# Designing a nanobody against a YpoC family protein

The target was a YpoC family protein from Robertmurraya. Its site consisted of helices and adjoining loops, with hydrophobic side chains lying among polar and charged ones.

Target sequence: MRKNDIQNGFLEWKTIEGRLGELIRIREKQETALLMDKGLSLFYKQLLLVNNMEPNLENKALKELKIKPINVEERLSFIQGRQGSFHSFKQLVELFKELEKQYAKKASLEKF

Starting binder, a 123-residue nanobody (VHH): DVQLVESGGGLVQPGGSLRLSCAASGFFIRYSVMGWFRQAPGKEREFIGAINGRGGKTFYAISEKGRFTISRDNSKNTLYLQMNSLRPEDTAVYYCAKSSGERLRSPSDVSYWGQGTLVTVSS

Here is the predicted structure of the unmutated complex.
């Protein structure tokens, strides 16, 4: 698994996060919901990459992943049901932070 | 990136059945608000029904009256529309749709559309 691809994905998220913050501040719900789709797609891709899986797999059970945020299924369900809300944005921010922290721990132990 | 790809359309005789498929990528359909629309020649896109992300509960437009069934296969990330007792007036392009909001009932609720698949009901 390419370490640079995983790091670039987390950097891409920072850009998306910044733009989402701006959209929420101006209460632009429609564009927020669309950009949250991009954020969710990136999170899905990062989740698979961190677990050494191809990001184009169509049917992965989240319960089978070893490296994942706590309660990720319930939290994704919440987000995808309310993608234009501030609470969904904050939840996605936390999901990325937790995944990045777990990746950093794995990387320090496994010498990528 | 979010993608929706419909398949399963074709020519069918009145009274026949078809099952349409919508393969999704870039998100988990298990948690998504998704549905089906259709557009007959010369008409606006018409809501058929939707399935919510939590619990998989379905809602149908009253005009369908139990002829159509929406389901999903989370392991294949695929949404289905089972159409029975087809009539000539069911001839339309059928679209898979994803909402990024909490409900899906009209075209203005749709964030992503598939390319559509043509269903022709004719003897």
């Amino acid at each position: 698994m390419r370490k640079n691809d995983i790091q670039n994905g987390f950097l891409e998220w920072k850009t998306i996060e910044g733009r989402l913050g701006e959209l929420i501040r101006i209460r632009e719900k429609q564009e927020t919901a669309l950009l949250m789709d991009k954020g969710l797609s990136l999170f899905y891709k990062q989740l698979l990459l961190v677990n050494n899986m191809e990001p184009n797999l169509e049917n992965k059970a989240l319960k089978e992943l070893k490296i994942k945020p706590i309660n990720v299924e319930e939290r994704l369900s919440f987000i995808q049901g309310r993608q234009g809300s501030f609470h969904s944005f904050k939840q996605l921010v936390e999901l990325f932070k937790e995944l990045e922290k777990q990746y950093a721990k794995k990387a320090s132990l496994e010498k990528f | 990136d979010v993608q929706l790809v419909e398949s399963g359309g074709g020519l069918v005789q009145p009274g026949g059945s078809l099952r349409l498929s919508c393969a999704a990528s870039g998100f988990f359909i298990r948690y998504s608000v998704m549905g089906w629309f259709r557009q007959a020649p010369g008409k606006e896109r018409e809501f058929i029904g939707a399935i919510n992300g939590r619990g998989g509960k379905t809602f149908y437009a009253i005009s369908e009256k139990g002829r159509f069934t929406i389901s999903r296969d989370n392991s294949k990330n695929t949404l289905y529309l089972q159409m029975n007792s087809l009539r000539p007036e069911d001839t339309a392009v059928y679209y898979c749709a994803k909402s990024s909001g909490e409900r899906l009932r009209s075209p203005s609720d749709v964030s992503y559309w598939g390319q559509g698949t043509l269903v022709t009901v004719s003897s």

All structures here were computed, so every effect on binding is a prediction, not a measurement. Residues are numbered sequentially along each chain, not by an antibody scheme. Each candidate carried one binder substitution and was compared with the running best, initially the starting design.

## 1. p.Tyr31Phe

With p.Tyr31Phe in CDR1, predicted binding was essentially unchanged. Both rings lay against target Leu62, Glu73, Leu76, Ser77 and Gln80, suggesting that this packing did not need the hydroxyl. Binder Arg30 gained a salt bridge to target Glu73, while binder Glu102 lost one to target Arg82. The substitution was not kept.

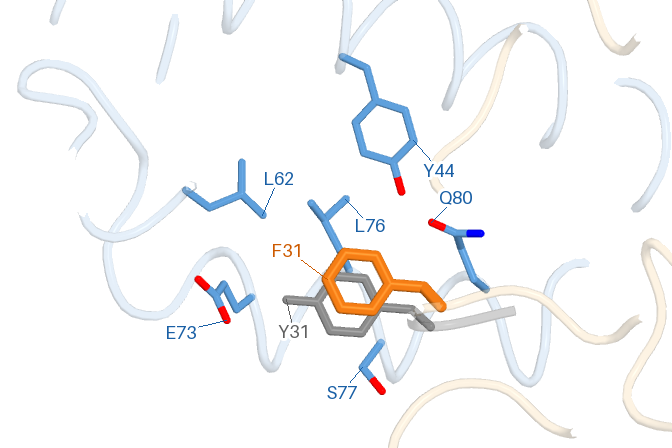
The p.Tyr31Phe substitution, with the old side chain gray, the new one orange, and target residues including Leu62, Glu73 and Leu76 blue. Dashes in these pictures mark polar contacts in a single prediction; the discussion ignores those that don't recur across predictions.

## 2. p.Gly101Tyr

In CDR3, p.Gly101Tyr was computed to be neutral. Glycine had only grazed target Gly81 and Gln80, whereas tyrosine rested against target Ala33. The added contact brought no evident benefit, and glycine stayed.

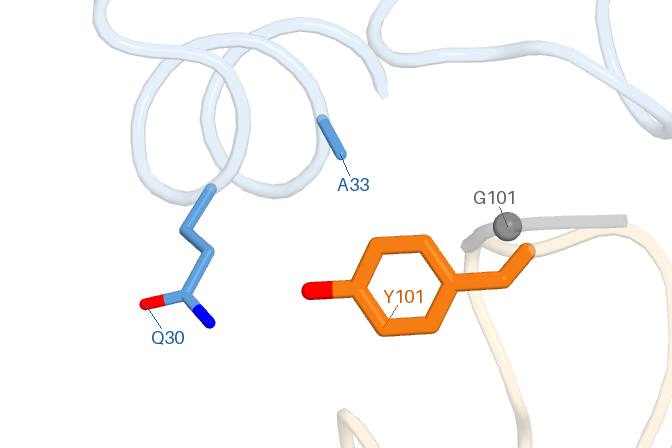
The p.Gly101Tyr substitution beside target Gln30 and Ala33.

## 3. p.Arg54Tyr

The CDR2 substitution p.Arg54Tyr gave a predicted loss and was dropped. Arginine had made only glancing contact with target Ser77, and the candidate could not be placed reliably on the target. So marginal a contact does not explain the loss.

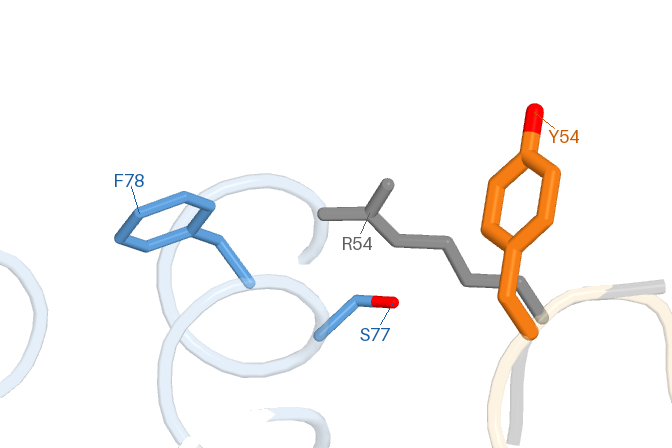
The p.Arg54Tyr substitution with target Ser77 and Phe78.

## 4. p.Tyr112Asp

The candidate carrying p.Tyr112Asp in CDR3 was expected to be a weaker binder. Tyrosine had leaned on target Asp37; with aspartate, the binding geometry was uncertain. Replacing a ring with a negative charge near another carboxylate may have traded packing for repulsion. Tyrosine was retained.

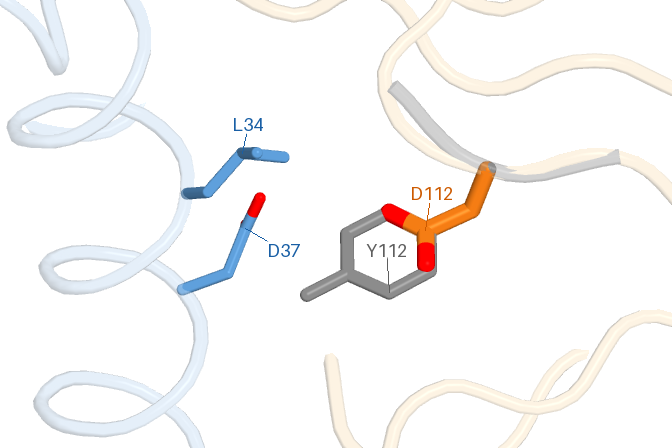
The p.Tyr112Asp variant laid onto the earlier design's pose, with target Leu34 and Asp37.

## 5. p.Ser32Asn

Predicted binding was reduced by p.Ser32Asn in CDR1. Serine had hydrogen-bonded to target Gln80, and no dependable arrangement emerged for its replacement. Asparagine can also form hydrogen bonds, but its larger amide perhaps did not fit the same space. The candidate was set aside.

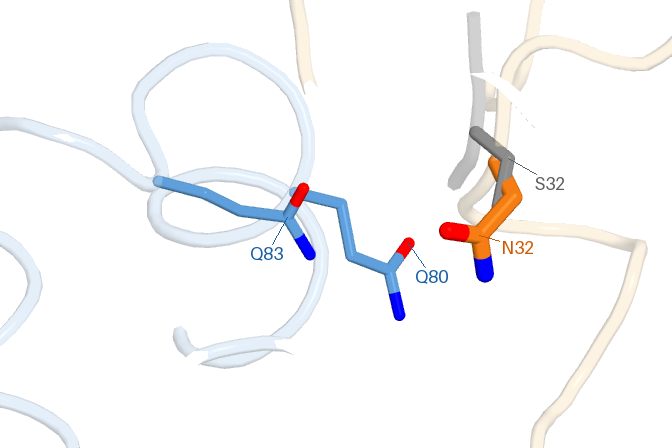
The p.Ser32Asn substitution near target Gln80 and Gln83.

## 6. p.Gly101Asn

The CDR3 substitution p.Gly101Asn left predicted binding about level. Glycine's faint contacts with target Gln80 and Gly81 gave way to a similarly faint one with Ala33, and the amide found no hydrogen-bond partner on the target. The starting design remained the running best.

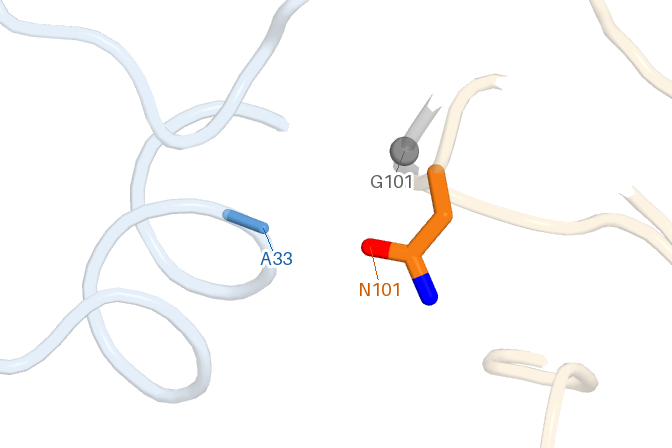
The p.Gly101Asn substitution beside target Ala33.

## 7. p.Gly26Tyr

With p.Gly26Tyr in CDR1, the modelled interface improved. Glycine had scarcely reached target Ser41. Tyrosine formed a backbone hydrogen bond to that residue and packed against target Tyr44, Lys45 and Asn56, so its ring probably helped by covering unused surface. Binder Arg30 also gained a salt bridge to target Glu73, and binder Asn77 met target Asn59. This candidate became the running best.

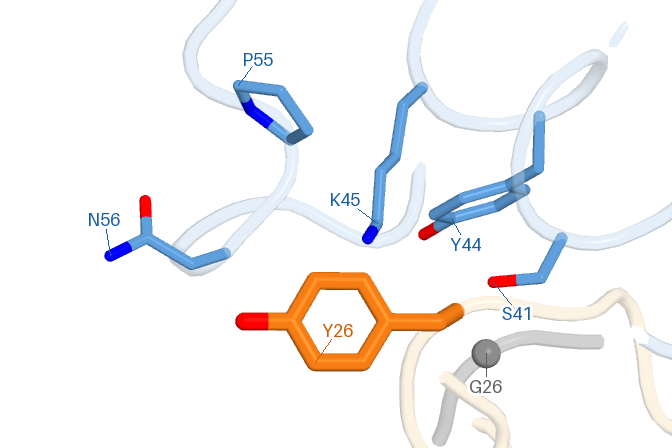
The p.Gly26Tyr substitution among target Ser41, Tyr44, Lys45, Pro55 and Asn56.

## 8. p.Lys98Arg

In CDR3, p.Lys98Arg was computed to be strongly unfavorable and was rejected. Lysine had made a salt bridge with target Asp37 and a hydrogen bond to target Gln83, while the arginine candidate yielded no trustworthy complex. Because the charge was preserved, the result suggests that lysine's compact amine fitted where a broad guanidinium group could not.

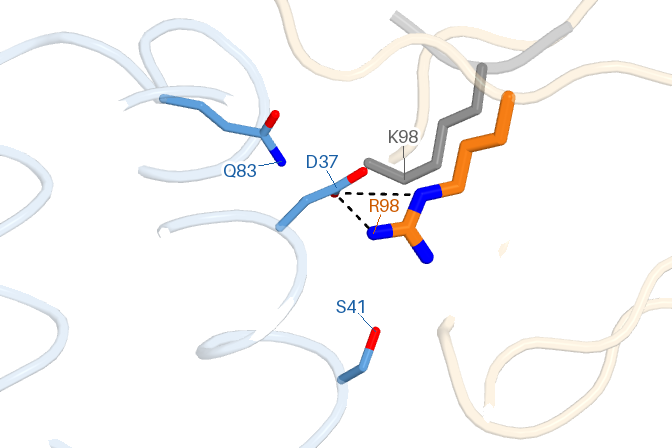
The p.Lys98Arg substitution with target Asp37, Ser41 and Gln83.

## 9. p.Phe27Val

The modelled interface deteriorated with p.Phe27Val in CDR1. Both residues merely brushed target Tyr44 and Gln80, although binder Glu102 lost its packing against target Arg82. The local contacts offer no explanation; the ring may have supported the loop's shape. Phenylalanine stayed.

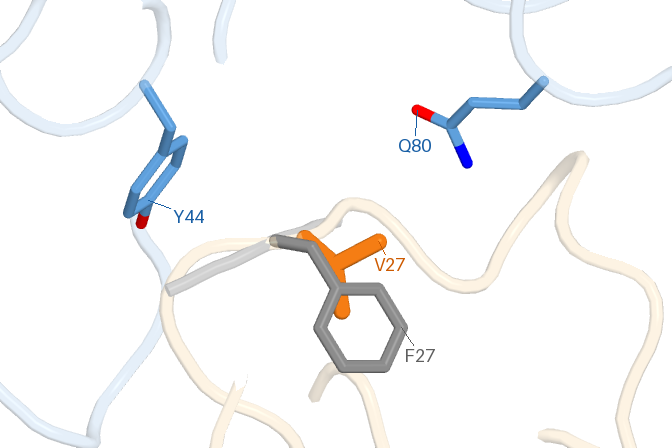
The p.Phe27Val substitution near target Tyr44 and Gln80.

## 10. p.Tyr31Phe

Tried again, now alongside binder Tyr26, p.Tyr31Phe gave a large predicted gain and entered the running best. The ring kept its contacts with target Leu62, Glu73, Leu76, Ser77 and Gln80, while binder Ser100 lost its packing against target Ala33. These contacts do not account for the gain. Since the same substitution had been neutral in candidate 1, its value apparently depended on the residue at binder position 26.

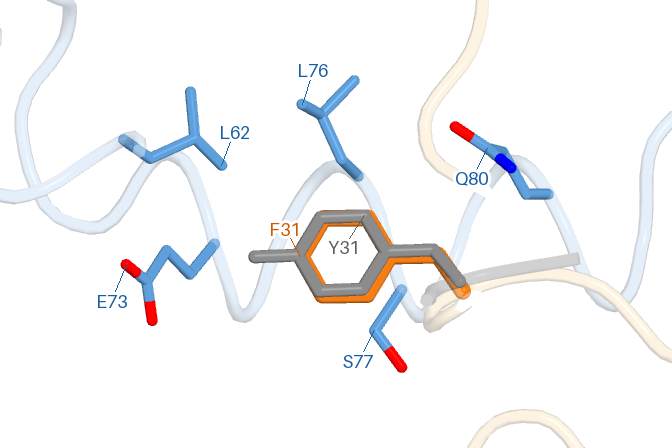
The p.Tyr31Phe substitution among target Leu62, Glu73, Leu76, Ser77 and Gln80.

## 11. p.Ser32Leu

Predicted binding was sharply reduced by p.Ser32Leu, which was discarded. The hydrogen bond to target Gln80 became simple packing. Binder Phe28 gained contact with target Lys60, but binder Asp1 lost its backbone hydrogen bond to target Ser41, and binder Tyr26 stopped packing against target Ser41 and Tyr44. Together with the asparagine result, this suggested a need for a side chain both small and polar.

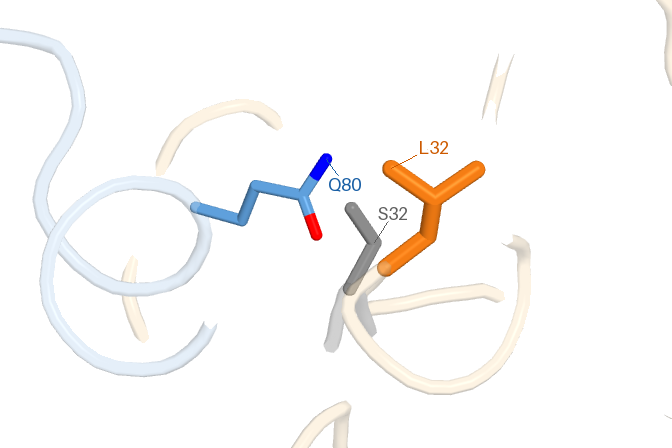
The p.Ser32Leu substitution beside target Gln80.

## 12. p.Phe28Val

The CDR1 substitution p.Phe28Val was computed to be favorable and was carried forward. Valine kept the contact with target Tyr44 and the backbone hydrogen bond to Gln80, but gave up target Leu62 and Leu76. Binder Tyr26 exchanged packing against target Tyr44 and Asn56 for a hydrogen bond to the Pro55 backbone. Binder Phe27 settled onto target Tyr44, and binder Glu102 lost its packing with target Arg82. The smaller side chain may have let CDR1 seat better as a whole.

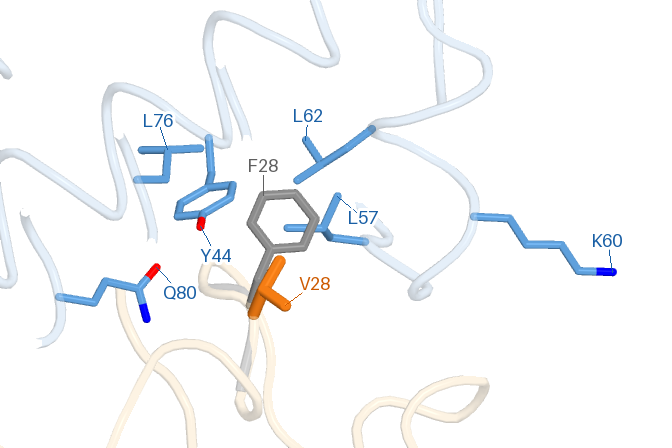
The p.Phe28Val substitution with target residues including Tyr44, Leu62, Leu76 and Gln80.

## 13. p.Ser100Gly

With p.Ser100Gly in CDR3, predicted binding held steady. Serine's packing against target Gln83 disappeared, but the hydrogen bond between the two backbones survived, implying that the side chain contributed little at this stage. The running best kept serine.

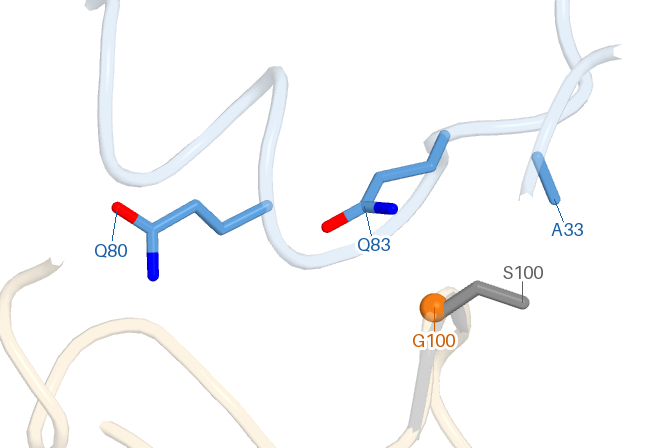
The p.Ser100Gly substitution near target Ala33, Gln80 and Gln83.

## 14. p.Ser108Gly

The CDR3 substitution p.Ser108Gly brought neither a predicted gain nor a loss and was not adopted. Serine had only skimmed target Gln30, and glycine made no persistent contact, consistent with a peripheral position.

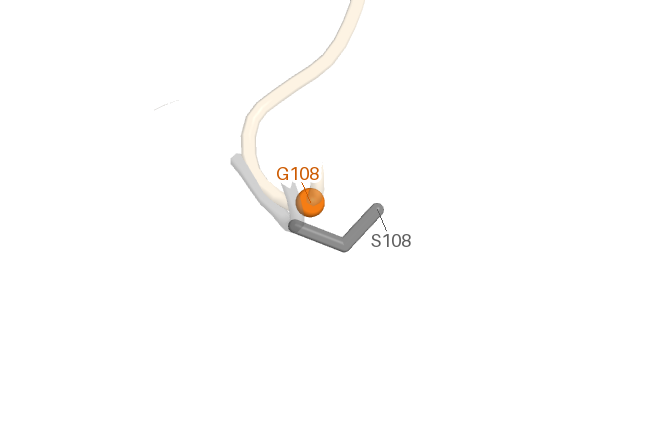
The p.Ser108Gly substitution, with no target residue close enough to be drawn.

## 15. p.Gly101Tyr

When p.Gly101Tyr was repeated on the running best, the candidate was expected to be a much weaker binder. Tyrosine again replaced light contacts at target Gln80 and Gly81 with packing against Ala33. Target Asp37 gained a hydrogen bond from binder Ser100 and packing from binder Tyr112, but lost its packing with binder Val2. The hydrogen bonds from binder Tyr26 to target Pro55 and from binder Val28 to target Gln80 also vanished. Bulk tolerated in the starting design apparently conflicted with the remodelled CDR1 interface, and glycine stayed.

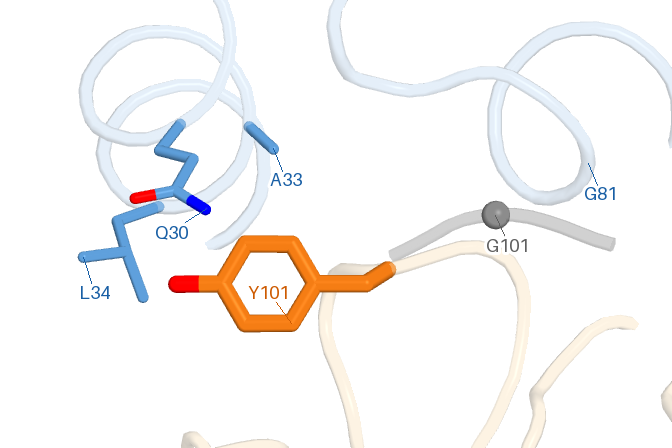
The p.Gly101Tyr substitution with target Gln30, Ala33, Leu34 and Gly81.

## 16. p.Tyr26Trp

In CDR1, p.Tyr26Trp was computed to make little difference. Tryptophan covered target Ser41, Lys45 and Pro55 as tyrosine had, but lacked the hydrogen bond to the Pro55 backbone. Aromatic packing probably mattered more than that bond, or the larger ring compensated for it. Tyrosine was retained.

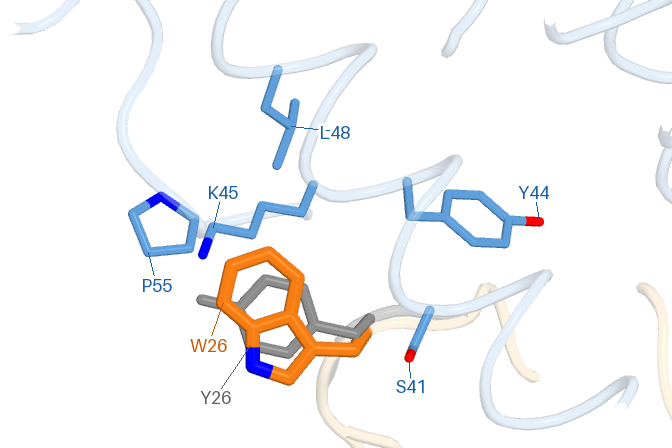
The p.Tyr26Trp substitution among target Ser41, Tyr44, Lys45, Leu48 and Pro55.

## The final design

Candidate 12 was the overall best, combining p.Gly26Tyr, p.Phe28Val and p.Tyr31Phe, all in CDR1. Its predicted binding was greatly improved over the start, and its interface was modelled with confidence.

Final sequence: DVQLVESGGGLVQPGGSLRLSCAASYFVIRFSVMGWFRQAPGKEREFIGAINGRGGKTFYAISEKGRFTISRDNSKNTLYLQMNSLRPEDTAVYYCAKSSGERLRSPSDVSYWGQGTLVTVSS

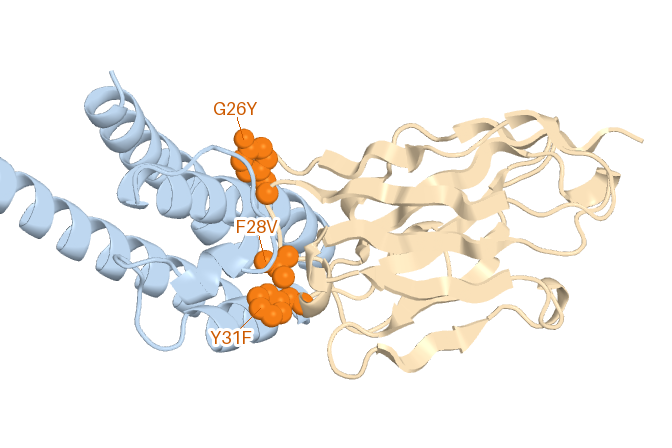
The whole final complex, with the target pale blue, the binder pale orange and the side chains that differ from the start as orange spheres.

## What this target wants from a binder

The predictions favored an interface carried by CDR1 packing and CDR3 polar contacts. In CDR1, that meant an aromatic residue at position 26 against target Ser41, Lys45 and Pro55, with phenylalanine at 27 and the smaller valine at 28 against target Tyr44. Once Tyr26 was present, phenylalanine was preferred at 31, beside target Leu62 and Leu76. Small, polar Ser32 hydrogen-bonded to target Gln80, and Arg30, though never varied, paired with target Glu73.

In CDR3, the models favored lysine at 98 for target Asp37 and Gln83. Binder positions 100 and 102 used their backbones to bond with target Gln83 and Gly81, respectively, and glycine was the safest residue between them.

The predictions argued against arginine at binder position 98, larger side chains at 32, valine at 27, aspartate at 112, tyrosine at 54, and tyrosine at 101 once CDR1 had changed. Preferences at 31 and 101 depended on the rest of the binder, so a substitution computed to be neutral in one design deserves retesting in another.